User: How does a small protein cover exposed hydrophobic side chains while also satisfying an open strand edge and a nearby arginine? That is the problem at this site on a DUF6453 family protein from Enterobacteriaceae.

Target: MQHRRGYCIYKARVTVGTSGWVTPTIAGFDRSKYLICCKWNSPYTLDYDGNRLLFLNDGSSTEDQPMSGTVDVVIFAGGVSPVAANPGFNIYNAARQCTFSTARRPFVYLGVNFVPSTTAQTVPGGGYVPVGRFGLRVPSFGGGRIYHYHYGLVMQNGTLRVGRGVYVGWADRQLANAGVTPISLPVIPDMYV

Starting minibinder: MYKEFLEKEIPKFKDMSDDELIDAVLILYGGWMQDPKYKADTEQFFKDVRLILKHSSLKLEVL

Here is the predicted structure of the unmutated complex.
């Protein structure tokens, strides 16, 4: 059985401005199938909606407050063969096909995980984490309206927690899916810089 | 960590598929990138890679 690996198809340190940072179009790959992993240091929430990264301040206003910050981004995708490196090292099979290359580094999982939580957790090794949305936050503003926000991630000073992301909407009642989504996610080693 | 990994896994390499051996190289590479003592010793890293690949048809190229 052929074991398919995800490979790093993009690596950059990017500025996420107040309008956000849209993931790149890379020929031969479907943007909807990217695995986006990030490393950063900011008090702001990093929210990823499947299209762009956006930083948000966790303020007392009901309105979103976009912020700016720097993020180290790695994107993994499947369905590619490694490209041979020079300089670097490569491994070839008997058919002379490149199966490993330092030019297109594969996804590496070393058994380190985190579970998204409102409580800050130490991120071992200062690694990259998959970004996205991990439930719905319902802050207490008072009044009759119940405001809902996505949960994104806050990575600050080597710790990780969920934080207030992009506004979803208001209702007269809390939505049934409010809260943090309990999913275990990998911490990817810091080997892509 | 990398020495313990190799000592434990060495007897298994002869029975591993190419994909399993590449996974072992990936573990070693991750350790090499994260451990400053190992990172400084490039000769030892490539000796360890060759040890993983010893019984396979996989060929290492260093440029």
């Amino acid at each position: 059985m052929q074991h398919r690996r995800g490979y790093c198809i993009y690596k950059a340190r990017v500025t996420v401005g107040t309008s956000g940072w849209v993931t790149p179009t890379i020929a031969g790959f479907d943007r909807s199938k990217y695995l986006i992993c990030c490393k950063w240091n900011s008090p702001y929430t990093l929210d990823y909606d499947g299209n762009r990264l956006l930083f948000l301040n966790d303020g007392s206003s009901t309105e979103d407050q976009p912020m700016s910050g720097t993020v180290d981004v790695v994107i993994f995708a499947g369905g590619v063969s490694p490209v041979a490196a020079n300089p670097g090292f490569n491994i070839y099979n008997a058919a002379r096909q490149c199966t490993f290359s330092t030019a297109r580094r594969p996804f590496v999982y070393l058994g380190v995980n985190f579970v998204p939580s409102t409580t800050a957790q130490t991120v071992p090794g200062g690694g990259y984490v998959p970004v996205g949305r991990f439930g719905l936050r319902v802050p207490s503003f008072g009044g009759g309206r119940i405001y809902h926000y996505h949960y994104g991630l806050v990575m600050q000073n080597g710790t990780l927690r969920v934080g207030r992301g992009v506004y979803v909407g208001w209702a007269d009642r809390q939505l049934a899916n409010a809260g943090v989504t309990p999913i275990s996610l990998p911490v990817i080693p810091d080997m892509y810089v | 960590m990398y020495k313990e990994f190799l000592e434990k896994e060495i007897p298994k390499f002869k029975d591993m598929s190419d994909d399993e051996l590449i996974d072992a190289v990936l573990i070693l590479y991750g350790g090499w990138m994260q451990d400053p003592k190992y990172k400084a010793d490039t000769e030892q890293f490539f000796k360890d890679v060759r040890l993983i690949l010893k019984h396979s048809s996989l060929k290492l190229e260093v440029l």

Model: Every structure and outcome here is a prediction, not a measurement. The binder's second helix lays I22, V25, L26 and Y29 across a target patch that includes F89, I91, F100 and P106, while its D19 and D23 form salt bridges with target R5. Its terminal strand pairs with the target backbone at G88, N90 and Y92.

User: Binder D23 pairs with target R5, and binder L60 touches target F89. Is D23F/L60K likely to harm binding?

Model: No, it is predicted to be neutral, so the start remains the running best. The pose changes, however: F23 meets target R5, L35, F76 and F107, among others, and K60 has no lasting partner. This says little about either edit in the original pose.

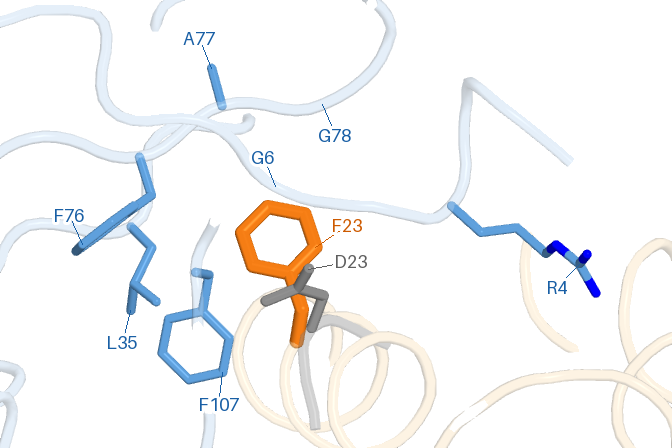
D23F near target L35, F76 and F107, with the old binder laid onto the new pose, the old side chain gray, the new one orange and target residues blue. The close-ups each come from a single predicted structure, whose polar contacts are dashed; the text counts only contacts that most of the models share.

User: Binder E61 hydrogen-bonds to target N90 and Y92, and binder L63 touches target N86. Does E61I/L63M bind less or more avidly than the running best?

Model: About equally, by prediction. I61 loses the side-chain hydrogen bonds but still touches target Y92, and M63 keeps the leucine's contacts. The backbone pairing survives, which may be what matters here.

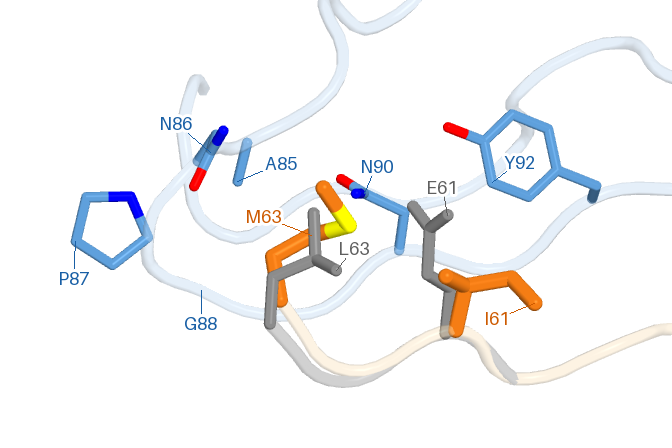
E61I/L63M beside target N86, G88, N90 and Y92.

User: Report the expected outcome of L60K/E61Y, at binder positions that contact target F89, N90 and Y92.

Model: Likely impaired. No reliable pose emerges, so contacts cannot explain the loss or assign it to either edit.

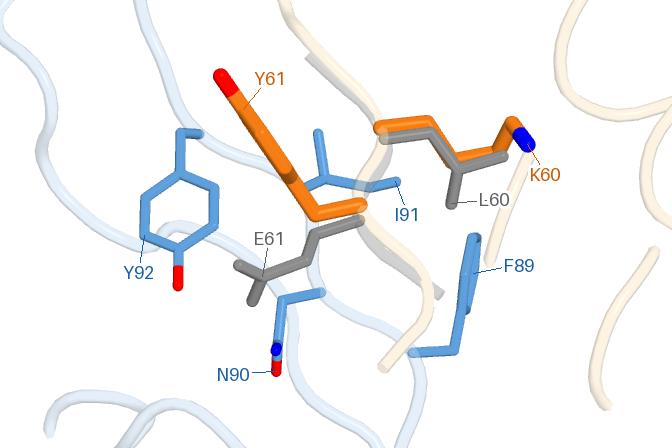
L60K/E61Y with target F89, N90, I91 and Y92.

User: Binder L63 touches target N86 and pairs with target G88. Choose one label for L63V: beneficial, detrimental or neutral.

Model: Neutral, as modelled. Valine keeps both interactions and also rests against target P87 and G88. Contacts elsewhere are both gained and lost, and may cancel out.

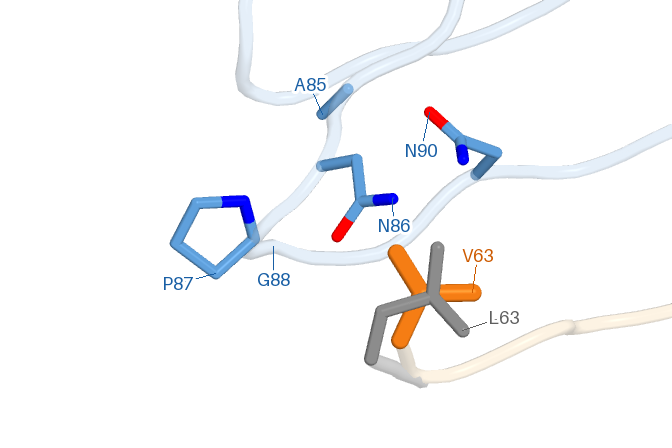
L63V beside target N86, P87 and G88.

User: Binder D23 pairs with target R5, and binder L53 covers target I91. Does D23G/L53W bind more tightly or more loosely?

Model: Far more loosely, by prediction, with no dependable pose. Glycine removes a charge and may loosen the helix, while tryptophan may crowd the interface; their effects cannot be separated.

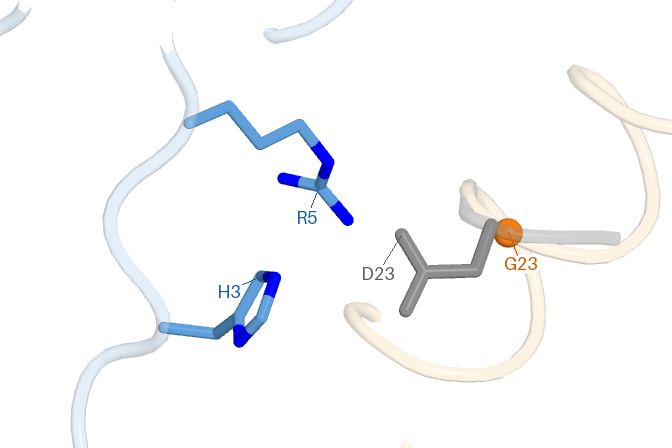
D23G near target H3 and R5, with the variant laid onto the earlier design's pose.

User: D23P/L60M replaces binder residues that meet target R5 and F89. Is it likely to be harmful?

Model: Yes, harm is predicted, and the binder's placement is uncertain. Proline lacks the backbone NH a helix uses, a plausible cause, though the methionine could contribute.

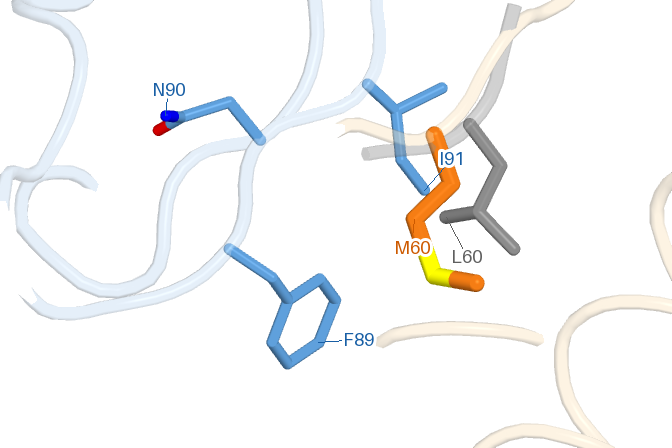
L60M with target F89, N90 and I91.

User: Binder F46 touches target F89, and binder K59 pairs with the backbone of target Y92. Does F46V/K59E bind less or more avidly?

Model: More avidly, in the prediction, and this design becomes the running best. Both positions keep those contacts. Binder W32 now meets target F89 as binder Y29 and L60 leave it, and binder I22 and V25 reach target T99 and F100, respectively. The smaller valine may let the helices settle differently, but neither edit is isolated.

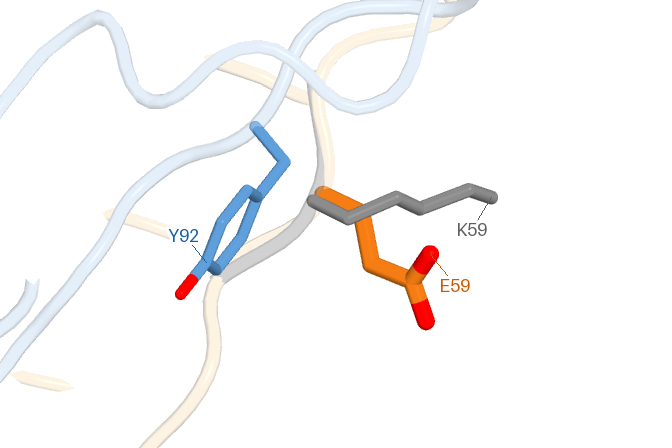
K59E beside target Y92.

User: Binder L26 now lies against target F100 and P106. Report the expected outcome of L26I.

Model: Greatly improved binding is expected, and the edit joins the running best. Isoleucine keeps both contacts and adds target V108. The two side chains are equal in size, so branching nearer the backbone probably fits this hydrophobic patch better.

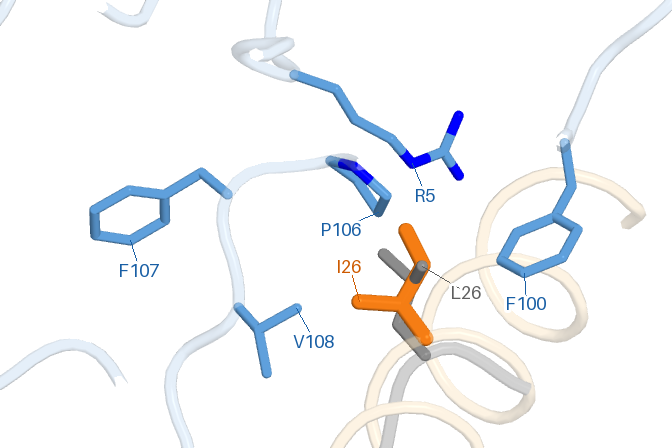
L26I among target F100, P106 and V108.

User: Binder I22 touches target R5, I91 and T99, and binder E61 hydrogen-bonds to target N90 and Y92. Is I22Q/E61T beneficial, detrimental or neutral?

Model: Detrimental, by prediction. Q22 gains a hydrogen bond to target T99 but leaves target I91, and T61 loses the glutamate's side-chain hydrogen bonds. E61I/L63M tolerates losing those bonds, so suspicion leans toward position 22, without proof.

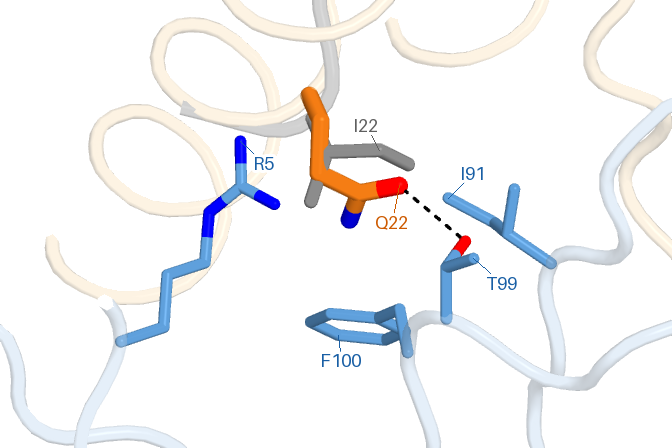
I22Q near target R5, I91 and T99.

User: Binder I26 meets target F100, P106 and V108, and binder L58 meets target I91 and N93. Does I26Q/L58D bind more tightly or more loosely?

Model: Much more loosely, as computed. Q26 hydrogen-bonds to target R5 and gives up target F100 and V108, while D58 puts a charge against target I91. Both plausibly pay for placing polar groups on nonpolar surface.

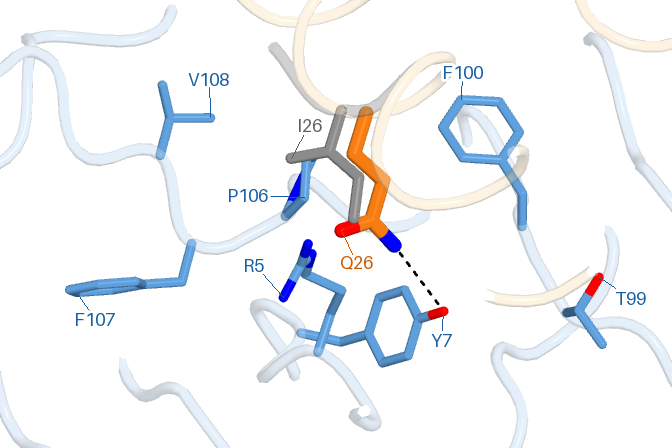
I26Q among target R5, F100, P106 and V108.

User: Is I26Q/L63V likely to be harmful? It replaces the same isoleucine, plus the binder leucine beside target N86.

Model: Yes, a large loss is predicted. Q26 touches target F100 and P106 but not V108, binder Y29 loses target R105, and V63 adds target P87 and G88. Since L63V alone is neutral in the starting design, the polar glutamine is the likely cause.

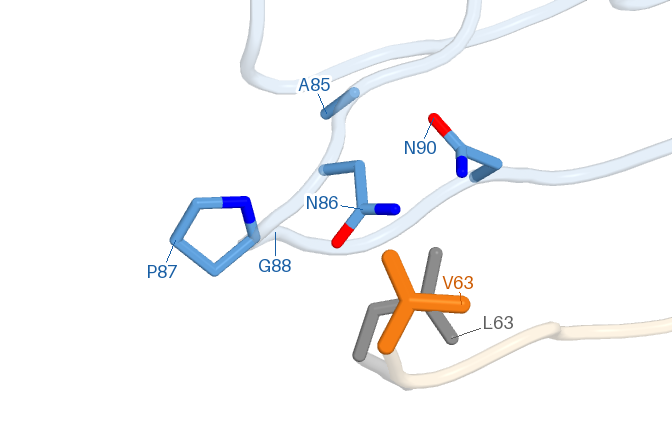
L63V with target N86, P87 and G88.

User: Binder D23 pairs with target R5, and binder V46 touches target F89. Report the expected outcome of D23W/V46W.

Model: Severely impaired, by prediction, with no trustworthy pose to inspect. Added bulk and the missing salt bridge are possible reasons.

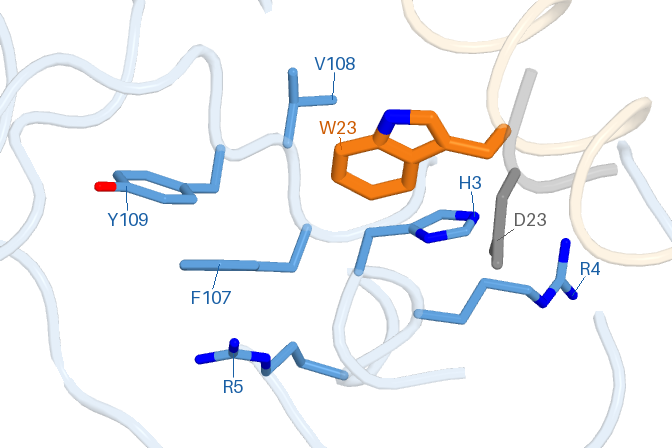
D23W near target R5, F107 and V108.

User: Binder D18 only grazes target N93, while binder L53 covers target I91. Choose a label for D18F/L53P.

Model: Strongly detrimental, as modelled. The binder finds no settled placement. Proline may disrupt its fourth helix, although a cost from phenylalanine cannot be excluded.

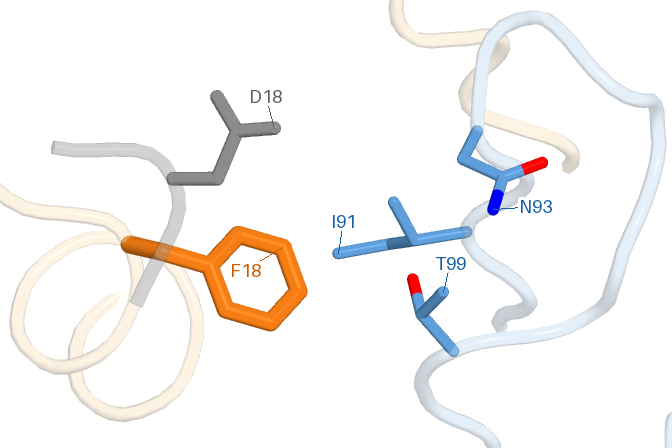
D18F with target I91, N93 and T99.

User: Binder I26 sits on target F100, P106 and V108, and binder I27 just brushes target L110. Does I26S/I27E bind more tightly or more loosely?

Model: Far more loosely, in the prediction. S26 hardly reaches the patch, and E27 only skims target V108 and L110. Lost hydrophobic coverage would fit the I26Q designs, and the new charge may add to the cost.

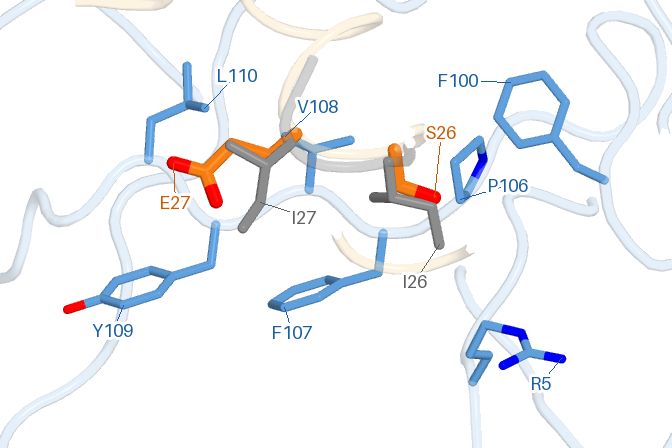
I26S/I27E near target F100, P106, V108 and L110.

User: Binder G31 scarcely reaches target L110, and binder E59 has a salt bridge with target R96. Does G31Y/E59K bind less or more avidly?

Model: More avidly, by prediction, making this the running best. Y31 lies against target L110, while K59 loses the salt bridge but keeps its backbone bond to target Y92. The ring may cover surface that glycine leaves bare, though the edits are not separated. Both directions of the swap at position 59 occur in improved designs, suggesting that its charge is not decisive.

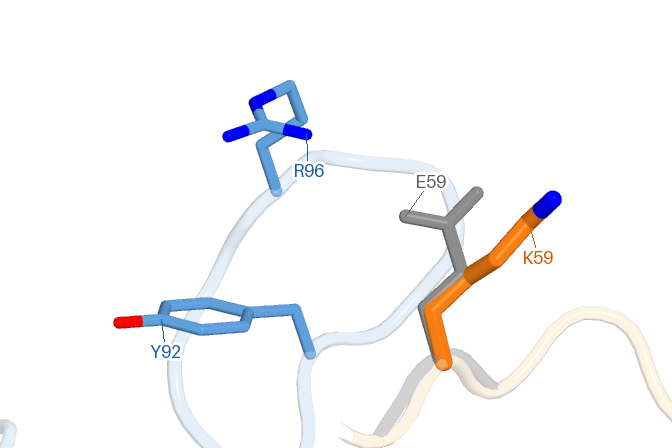
E59K beside target Y92 and R96.

User: Binder L58 touches target I91 and N93, and binder L63 touches target N86. Report the expected outcome of L58T/L63W.

Model: Greatly impaired binding is expected. T58 meets target Y92 and N93 but leaves I91. W63 keeps the leucine's contacts, yet binder E61 loses its side-chain hydrogen bonds to target N90 and Y92 and pairs with target R96. Uncovering I91 or adding bulk to the strand could each be responsible.

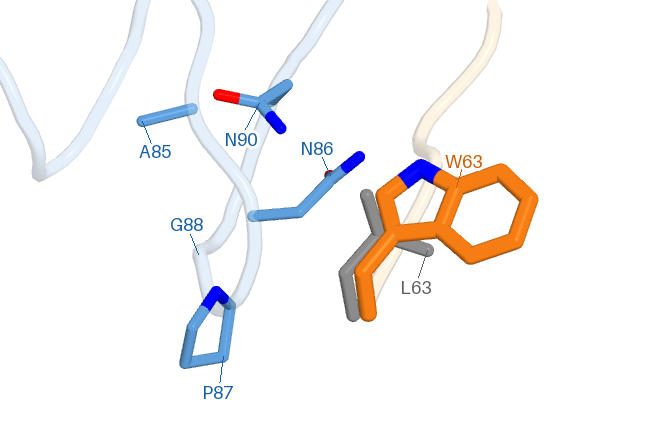
L63W beside target N86, P87 and G88.

User: Which design ranks highest overall?

Model: The one carrying L26I/G31Y/F46V, with position 59 back at lysine. It has a confidently modelled interface and is predicted to bind far better than the start.

Its sequence: MYKEFLEKEIPKFKDMSDDELIDAVIILYGYWMQDPKYKADTEQFVKDVRLILKHSSLKLEVL

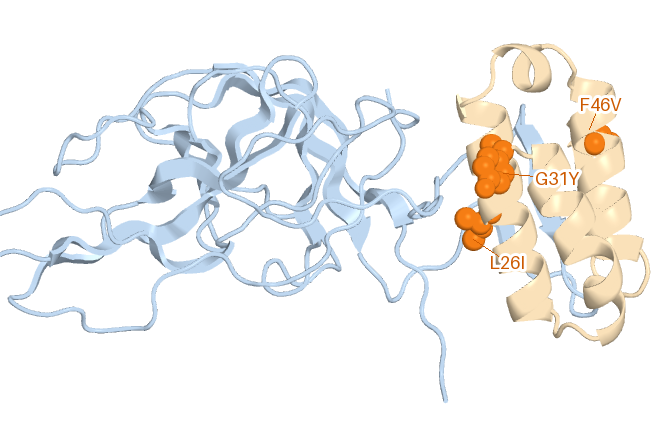
The whole final complex, with the target pale blue, the binder pale orange and side chains that differ from the start as orange spheres.

User: What does this target want from a binder?

Model: The predictions favor closely fitted hydrophobic side chains beside a paired strand. The clearest preference is isoleucine at binder position 26, against target F100, P106 and V108. Binder I22, V25, L53 and L58 supply aliphatic cover for target I91. Tyrosine at 31, over target L110, and valine at 46, against target F89, are also favored, though each is seen only with a second edit.

Around this core, the best design keeps acidic D19 and D23 for target R5, and Y29 to hydrogen-bond with target R105. Binder positions 59, 61 and 63 pair through the backbone and accept some variety in side chain.

The predictions disfavor polar residues at binder position 26 and, on evidence from paired edits, polar residues at 22 or 58, proline within the helices, and tryptophan at 23, 46, 53 or 63.